Researcher: The target is the late competence development protein ComFB from Selenomonas: MPIKNTMEEFVQQNIDAVLRMYPDCCSCEKCKEDIMALALNHLPPKYVSTHKGDLFARIATMDPVDKAFIIQEIAKAIQIVHKMPRH
The starting nanobody, numbered sequentially along its chain, is: QVQLVESGGGLVQPGGSLRLSCAASGFDFKYTFMNWVRQPPGKGLEWVSGILPNGAITVYADSVEGRFTIIRDNDKKMVYLQMTSLKTEDTAVYYCAKDIKRLGGSGEYYADHEGQGTQVTVSS

Here is the predicted structure of the unmutated complex.
Amino acid sequence: MPIKNTMEEFVQQNIDAVLRMYPDCCSCEKCKEDIMALALNHLPPKYVSTHKGDLFARIATMDPVDKAFIIQEIAKAIQIVHKMPRH
Amino acid sequence: QVQLVESGGGLVQPGGSLRLSCAASGFDFKYTFMNWVRQPPGKGLEWVSGILPNGAITVYADSVEGRFTIIRDNDKKMVYLQMTSLKTEDTAVYYCAKDIKRLGGSGEYYADHEGQGTQVTVSS
């Protein structure tokens, strides 16, 4: 199976909920892409290449403290992109 | 300069309740994700709970979910931890923190806390 970074899916799952906390910040698709890229560059990647590896990575990220860390980095990225949007 | 001042700790019996407070200054509090962490006797820091700026999203460690509630007041620059159904294993020094970092693969976290913390002792 192709290698993938499961952290991308975890950020995607949370970005809209976190953006709703920042109503003054742009939530267009371009800004979301910038937010995702910036957040992912501050998060440890979780590369997998098998279905068993993918399942294990998803179970490990179910830990609430890992979710808190992902949310924290998304929030920081939103504040950075807000100051310098591409549009 | 960042200042975080914890208070509200004390001695309580198992099943009891306690409310911790954290007074914050020196940073942009209303836009900052805030956390409670704790240090049990002879152990490292343990993340307890986190809350986003408007309070709509809260996250809890499995060991405290359903018993603890994190609350913030942006006007007063305060974070609270309402603790109920306290257990002896909740005994620790509690700190508020504005950042957490994961330490390698061990599952331990570094917390960017500035205060002295507040002692919670749960003893029968």

Modeller: All structures and effects on binding given here come from computation rather than experiment.

Researcher: What does the first step, Y31D/F33D in the binder's CDR1, do?

Modeller: It is predicted to bind worse, so the parent sequence stays. In the parent, binder Y31 rests against target Y22, and F33 covers A68 and Q72 on a target helix. The variant cannot be placed reliably. Two carboxylates are probably poor substitutes for rings on this surface, though their effects cannot be separated.

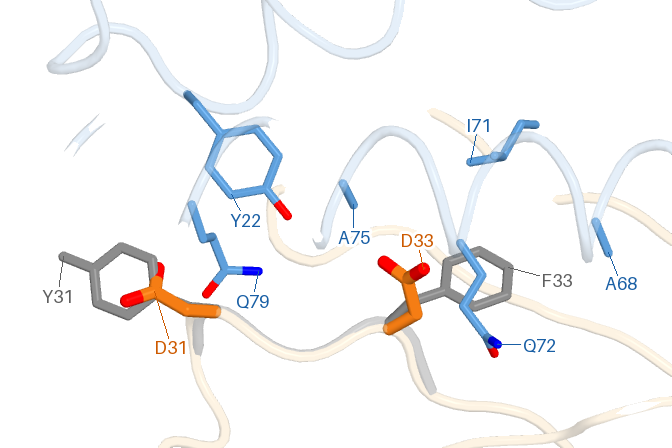
Y31D/F33D is laid onto the parent's pose near target Y22, A68 and Q72, with old side chains gray, new ones orange and target residues blue. Only one of the repeated predictions is pictured each time, with dashes for its possible hydrogen bonds; only those that persist from model to model count as bonds in the text.

Researcher: How about D99Q, in CDR3?

Modeller: Predicted binding is about the same. Binder D99 forms a salt bridge with target K76, whereas neutral glutamine only grazes Q72 and K76. The charge pair seems dispensable, but the edit brings no gain and D99 stays.

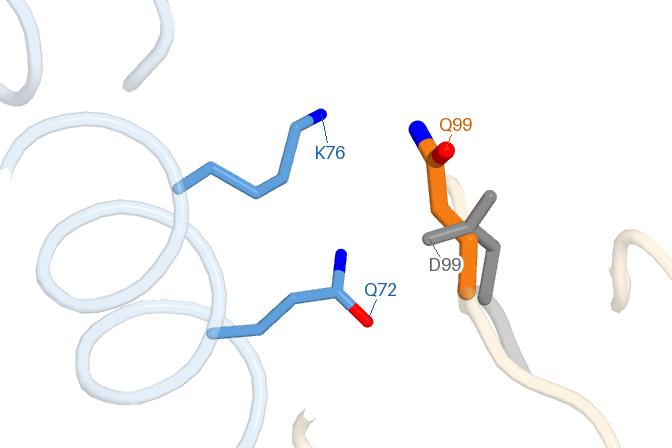
D99Q is shown with target Q72 and K76.

Researcher: And I100S, next door?

Modeller: The prediction is for worse binding. Binder I100 lies against target A68 and F69 and makes a backbone hydrogen bond to Q72. Serine leaves the pose uncertain, plausibly because a small polar side chain cannot cover that nonpolar patch.

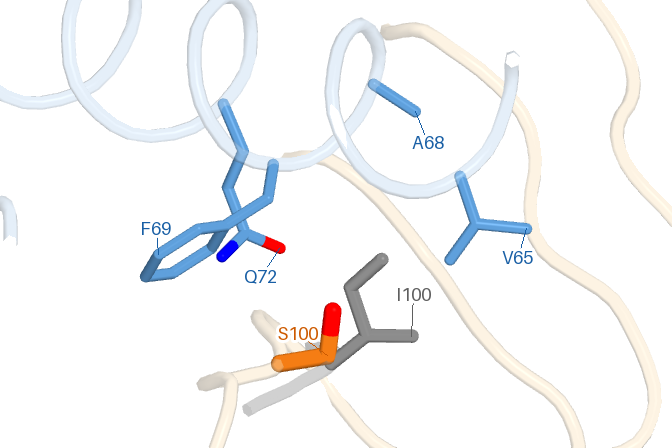
I100S is shown with target V65, A68, F69 and Q72.

Researcher: What happens with I100M?

Modeller: It is expected to bind much like the parent sequence. Methionine keeps the isoleucine's contacts and also reaches target V65. Elsewhere, binder N54 gains a hydrogen bond to the backbone of target M21, while binder Y31, F33 and L52 lose some packing. These changes may cancel, and I100 stays.

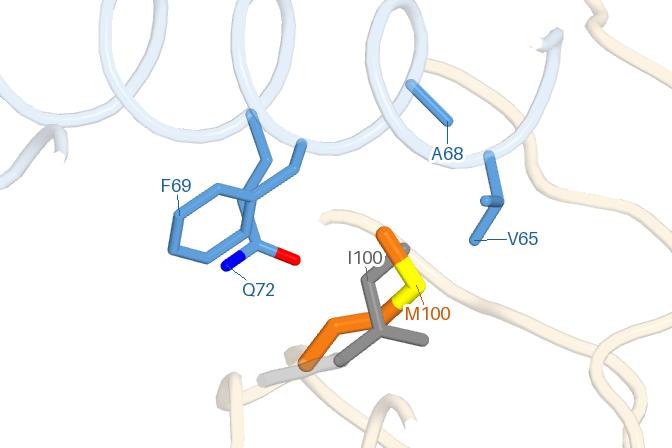
I100M appears beside target V65, A68, F69 and Q72.

Researcher: In CDR2, what comes of L52F/I57F?

Modeller: Modelled binding hardly moves. Binder L52 touches target V18, M21 and I71, and phenylalanine adds Y22 and A75. However, F57 trades target A17 and M21 for I71, and binder P53, N54 and A56 lose their packing. The rings seem to redistribute contact, and neither is kept.

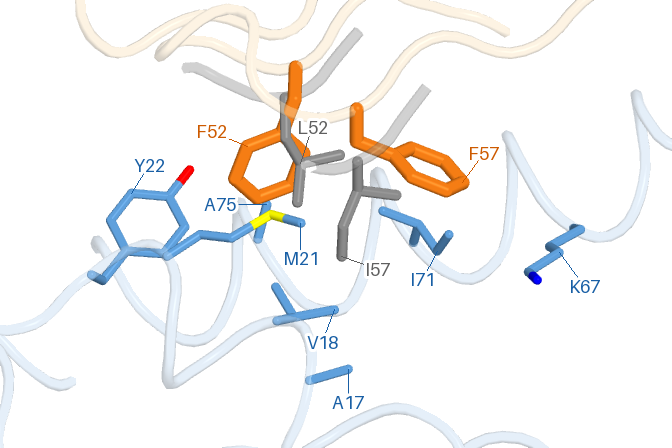
L52F/I57F is shown among target A17, V18, M21, Y22, I71 and A75.

Researcher: What about Y31V?

Modeller: No real change in binding is predicted. Tyrosine leans on target Y22 and makes a backbone hydrogen bond to Q79. Valine reverses the roles, bonding through backbone to Y22 and leaning on Q79. The ring appears unnecessary, though the parent sequence stands.

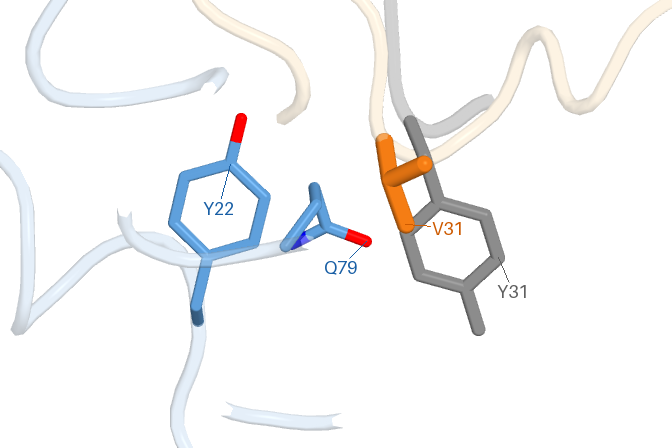
Y31V is shown with target Y22 and Q79.

Researcher: How does L52M fare?

Modeller: It comes out level in predicted binding and is set aside. The flexible methionine keeps target M21 and I71 and exchanges V18 for Y22. Binder Y31 and P53 lose their packing against that tyrosine, so the gain may be offset.

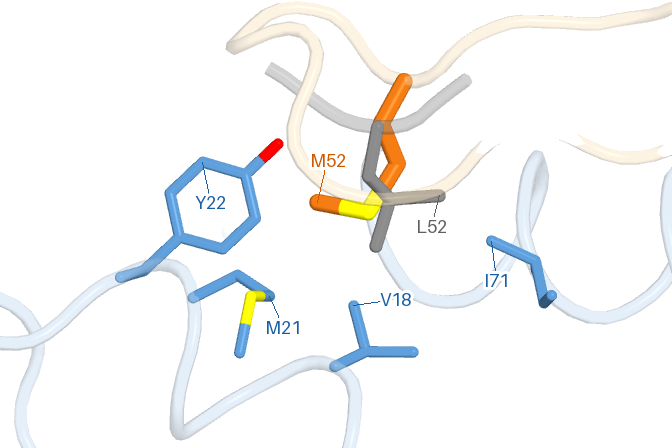
L52M is drawn with target V18, M21, Y22 and I71.

Researcher: And K98R/I100Y, at the start of CDR3?

Modeller: This pair is predicted to bind worse. Binder K98 only brushes target Q72, while I100 covers A68 and F69. With no dependable pose for the variant, the contacts cannot say whether the larger arginine, the polar ring or both are responsible.

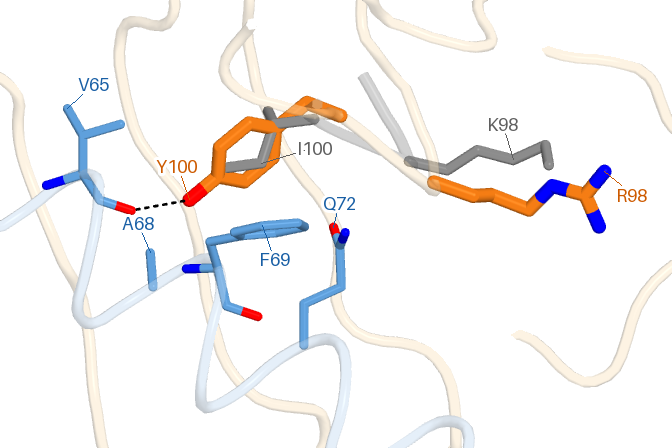
K98R/I100Y is shown near target V65, A68, F69 and Q72.

Researcher: What does Y31N do?

Modeller: It is predicted to bind better and becomes the parent sequence. Asparagine keeps the backbone hydrogen bond to target Q79 but gives up packing on Y22. Binder N54 gains a hydrogen bond to the backbone of target M21, while binder L52 and P53 lose packing on target I71 and Y22, respectively. A small neutral amide may let the neighbouring loops settle differently, but the contacts do not clearly explain the gain.

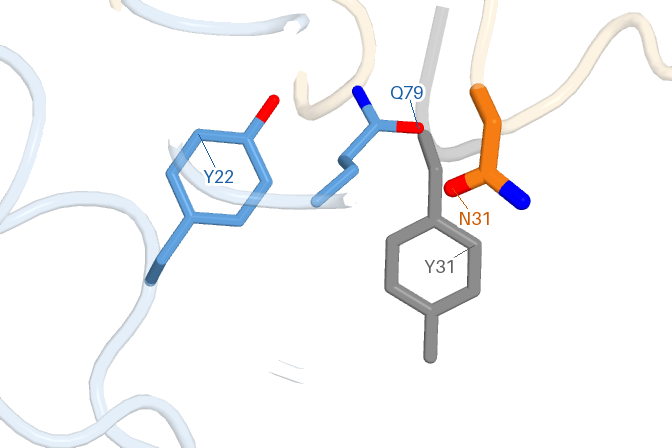
Y31N appears with target Y22 and Q79.

Researcher: From that parent, what about Y109L in CDR3?

Modeller: Expected binding is essentially unchanged, so Y109 stays. The tyrosine lies across target V65, D66 and F69 and hydrogen bonds to D66, whereas leucine scarcely reaches V65. Two new contacts may compensate: binder K101 meets target F69, and binder R102 forms a salt bridge with target D63.

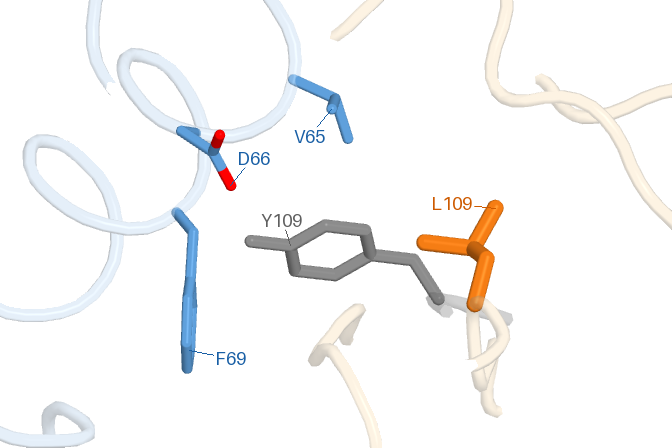
Y109L is shown with target V65, D66 and F69.

Researcher: How does A56D/Y109M compare?

Modeller: Worse binding is predicted, with no trustworthy pose. Binder A56 sits against target M21, where a carboxylate would plausibly be costly to bury. Methionine at 109 also lacks the tyrosine's ring and hydroxyl, so neither edit can be singled out.

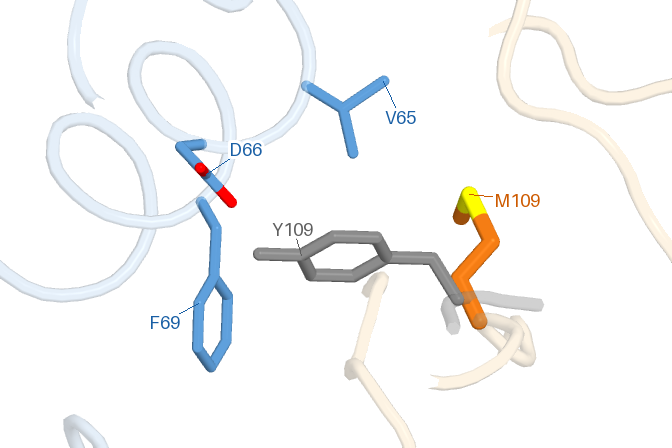
The Y109M edit is drawn with target V65, D66 and F69.

Researcher: What is the effect of L52W?

Modeller: That variant is predicted to bind far worse. Binder L52 nestles against target M21 in this parent, and the tryptophan version has no reliable placement. Since methionine is tolerated here, as is phenylalanine alongside I57F, the larger indole probably exceeds the available room.

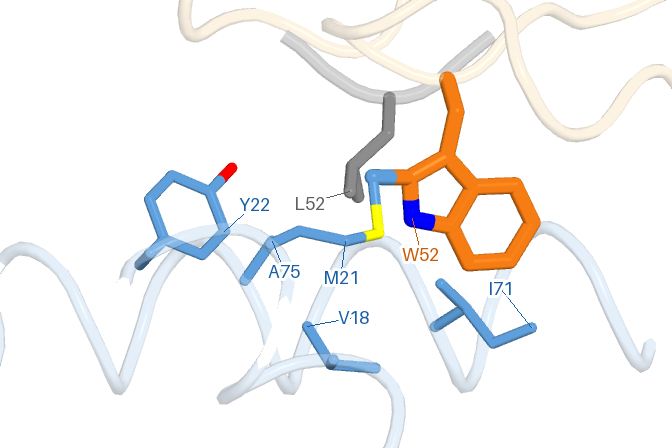
L52W is shown among target V18, M21, Y22, I71 and A75.

Researcher: And F33R?

Modeller: Predicted binding is far worse. Binder F33 covers target A68 and Q72, and the arginine variant's pose is unresolved. The likely cost is losing a flat nonpolar face against the helix while putting a charge in its place.

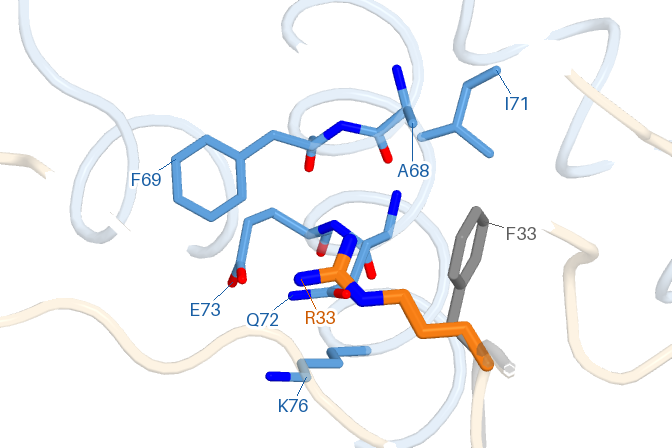
F33R is laid onto the parent's pose near target A68, F69, I71, Q72, E73 and K76.

Researcher: What follows from P53G, in CDR2?

Modeller: Better binding is predicted, and the edit joins the parent sequence. Proline only skims target Y22 and Q79, and glycine only skims M21, so the effect looks indirect. Binder N31 gains packing and a backbone hydrogen bond with target Y22, and binder L52 reaches target A75. In exchange, binder N54 loses its bond to target M21, and binder V59 leaves target A68. Glycine's backbone freedom may let the loops reseat.

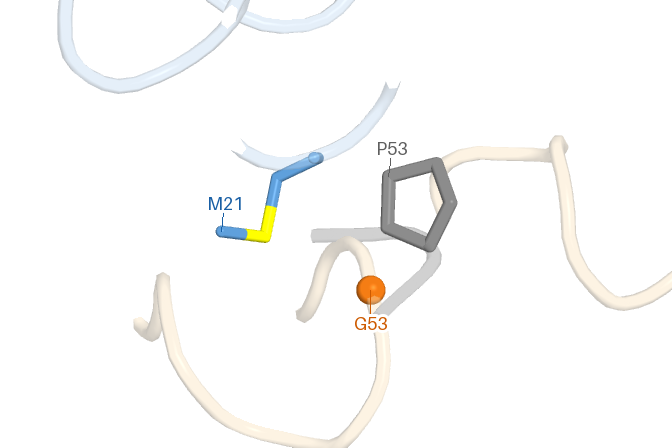
P53G is shown near target M21, with the old binder laid onto the new pose.

Researcher: How about T58I/Y109L?

Modeller: Together they are predicted to bind better, and both are carried forward. Position 58, at the end of CDR2, has no lasting target contact with either residue. Y109 has none in this parent either, but leucine settles against target F69. Binder D99 gains a hydrogen bond to target Q72, though it also nears the negative E73. Y109L alone is neutral in an earlier parent, so the gain could reflect T58I, the G53 background or the combination.

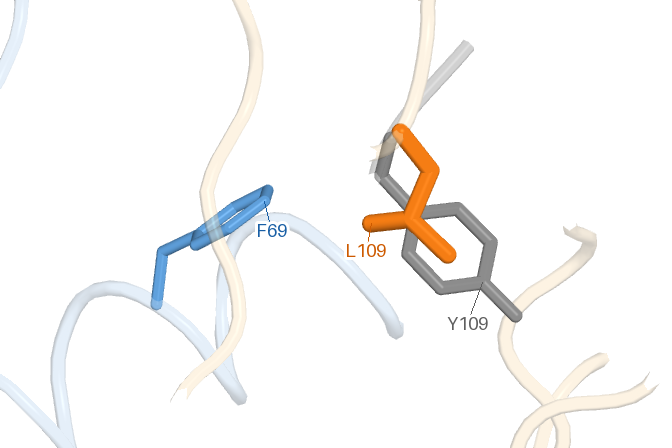
The Y109L edit is shown with target F69.

Researcher: What does R102L do in CDR3?

Modeller: It leaves computed binding about where it is. Arginine forms a salt bridge with target D66 and lies on F69, while leucine rests against V65, D66 and F69. Nonpolar contact apparently makes up for the charge pair, and R102 stays.

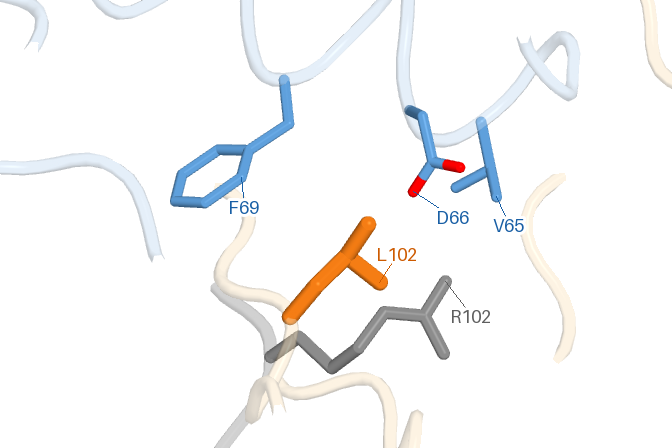
R102L appears with target V65, D66 and F69.

Researcher: And I100W?

Modeller: The prediction is a tie with the parent sequence, which is retained. Tryptophan keeps the contact with target F69 and the backbone bond to Q72, adding V65, A68 and a further hydrogen bond to Q72. Binder L52 loses target I71, however, and binder R102 shifts from target F69 to V65. There seems to be room for bulk here without a net benefit.

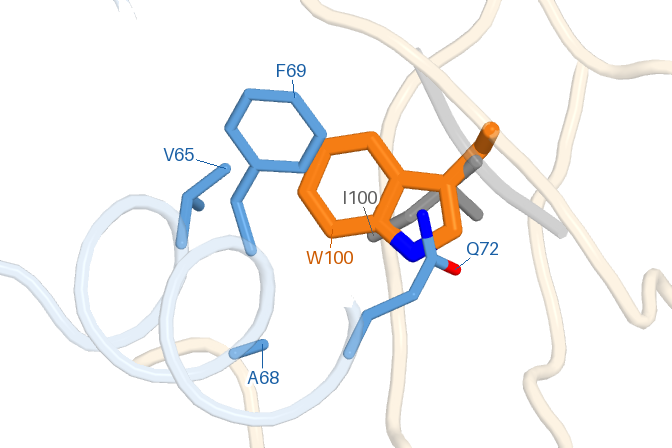
I100W is drawn with target V65, A68, F69 and Q72.

Researcher: What about D28Y/D99E?

Modeller: Predicted binding is similar, and neither edit is kept. Binder D28, in CDR1, is only just within reach of target Q79, and tyrosine finds no stable partner. Glutamate at 99 keeps the salt bridge with target K76 and stays near the like charge of E73, but loses the hydrogen bond to Q72.

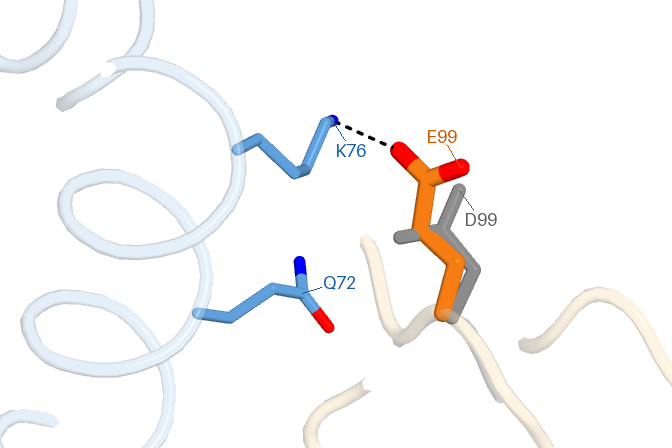
The D99E edit is shown with target Q72 and K76.

Researcher: Which design is best overall?

Modeller: The one carrying Y31N/P53G/T58I/Y109L. It is predicted to bind far better than the start, with moderate confidence in its modelled interface. Its sequence is: QVQLVESGGGLVQPGGSLRLSCAASGFDFKNTFMNWVRQPPGKGLEWVSGILGNGAIIVYADSVEGRFTIIRDNDKKMVYLQMTSLKTEDTAVYYCAKDIKRLGGSGELYADHEGQGTQVTVSS

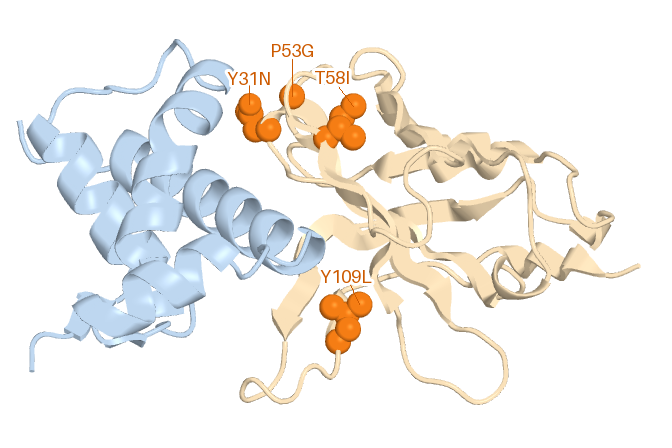
The final complex has the target in pale blue, the binder in pale orange and side chains that differ from the start as orange spheres.

Researcher: So what does this target want from a binder?

Modeller: The predictions favor nonpolar side chains covering its helices. Binder F33 supplies a ring against target A68, I71 and Q72. Position 52 suits a moderately sized hydrophobic residue against target M21, I71 and A75, flanked by binder A56 and I57. At target F69, binder position 100 accepts isoleucine, methionine or tryptophan, with L109 alongside. Binder W47, V59 and D62 gather around target P64, though no edit tests them.

In the loops, the predictions prefer asparagine at 31 and glycine at 53, and support I58 only as tested together with L109. The salt bridges from binder D99 and R102 each appear replaceable. The edits to avoid are arginine at 33, tryptophan at 52 and serine at 100, along with the pairs Y31D/F33D, K98R/I100Y and A56D/Y109M.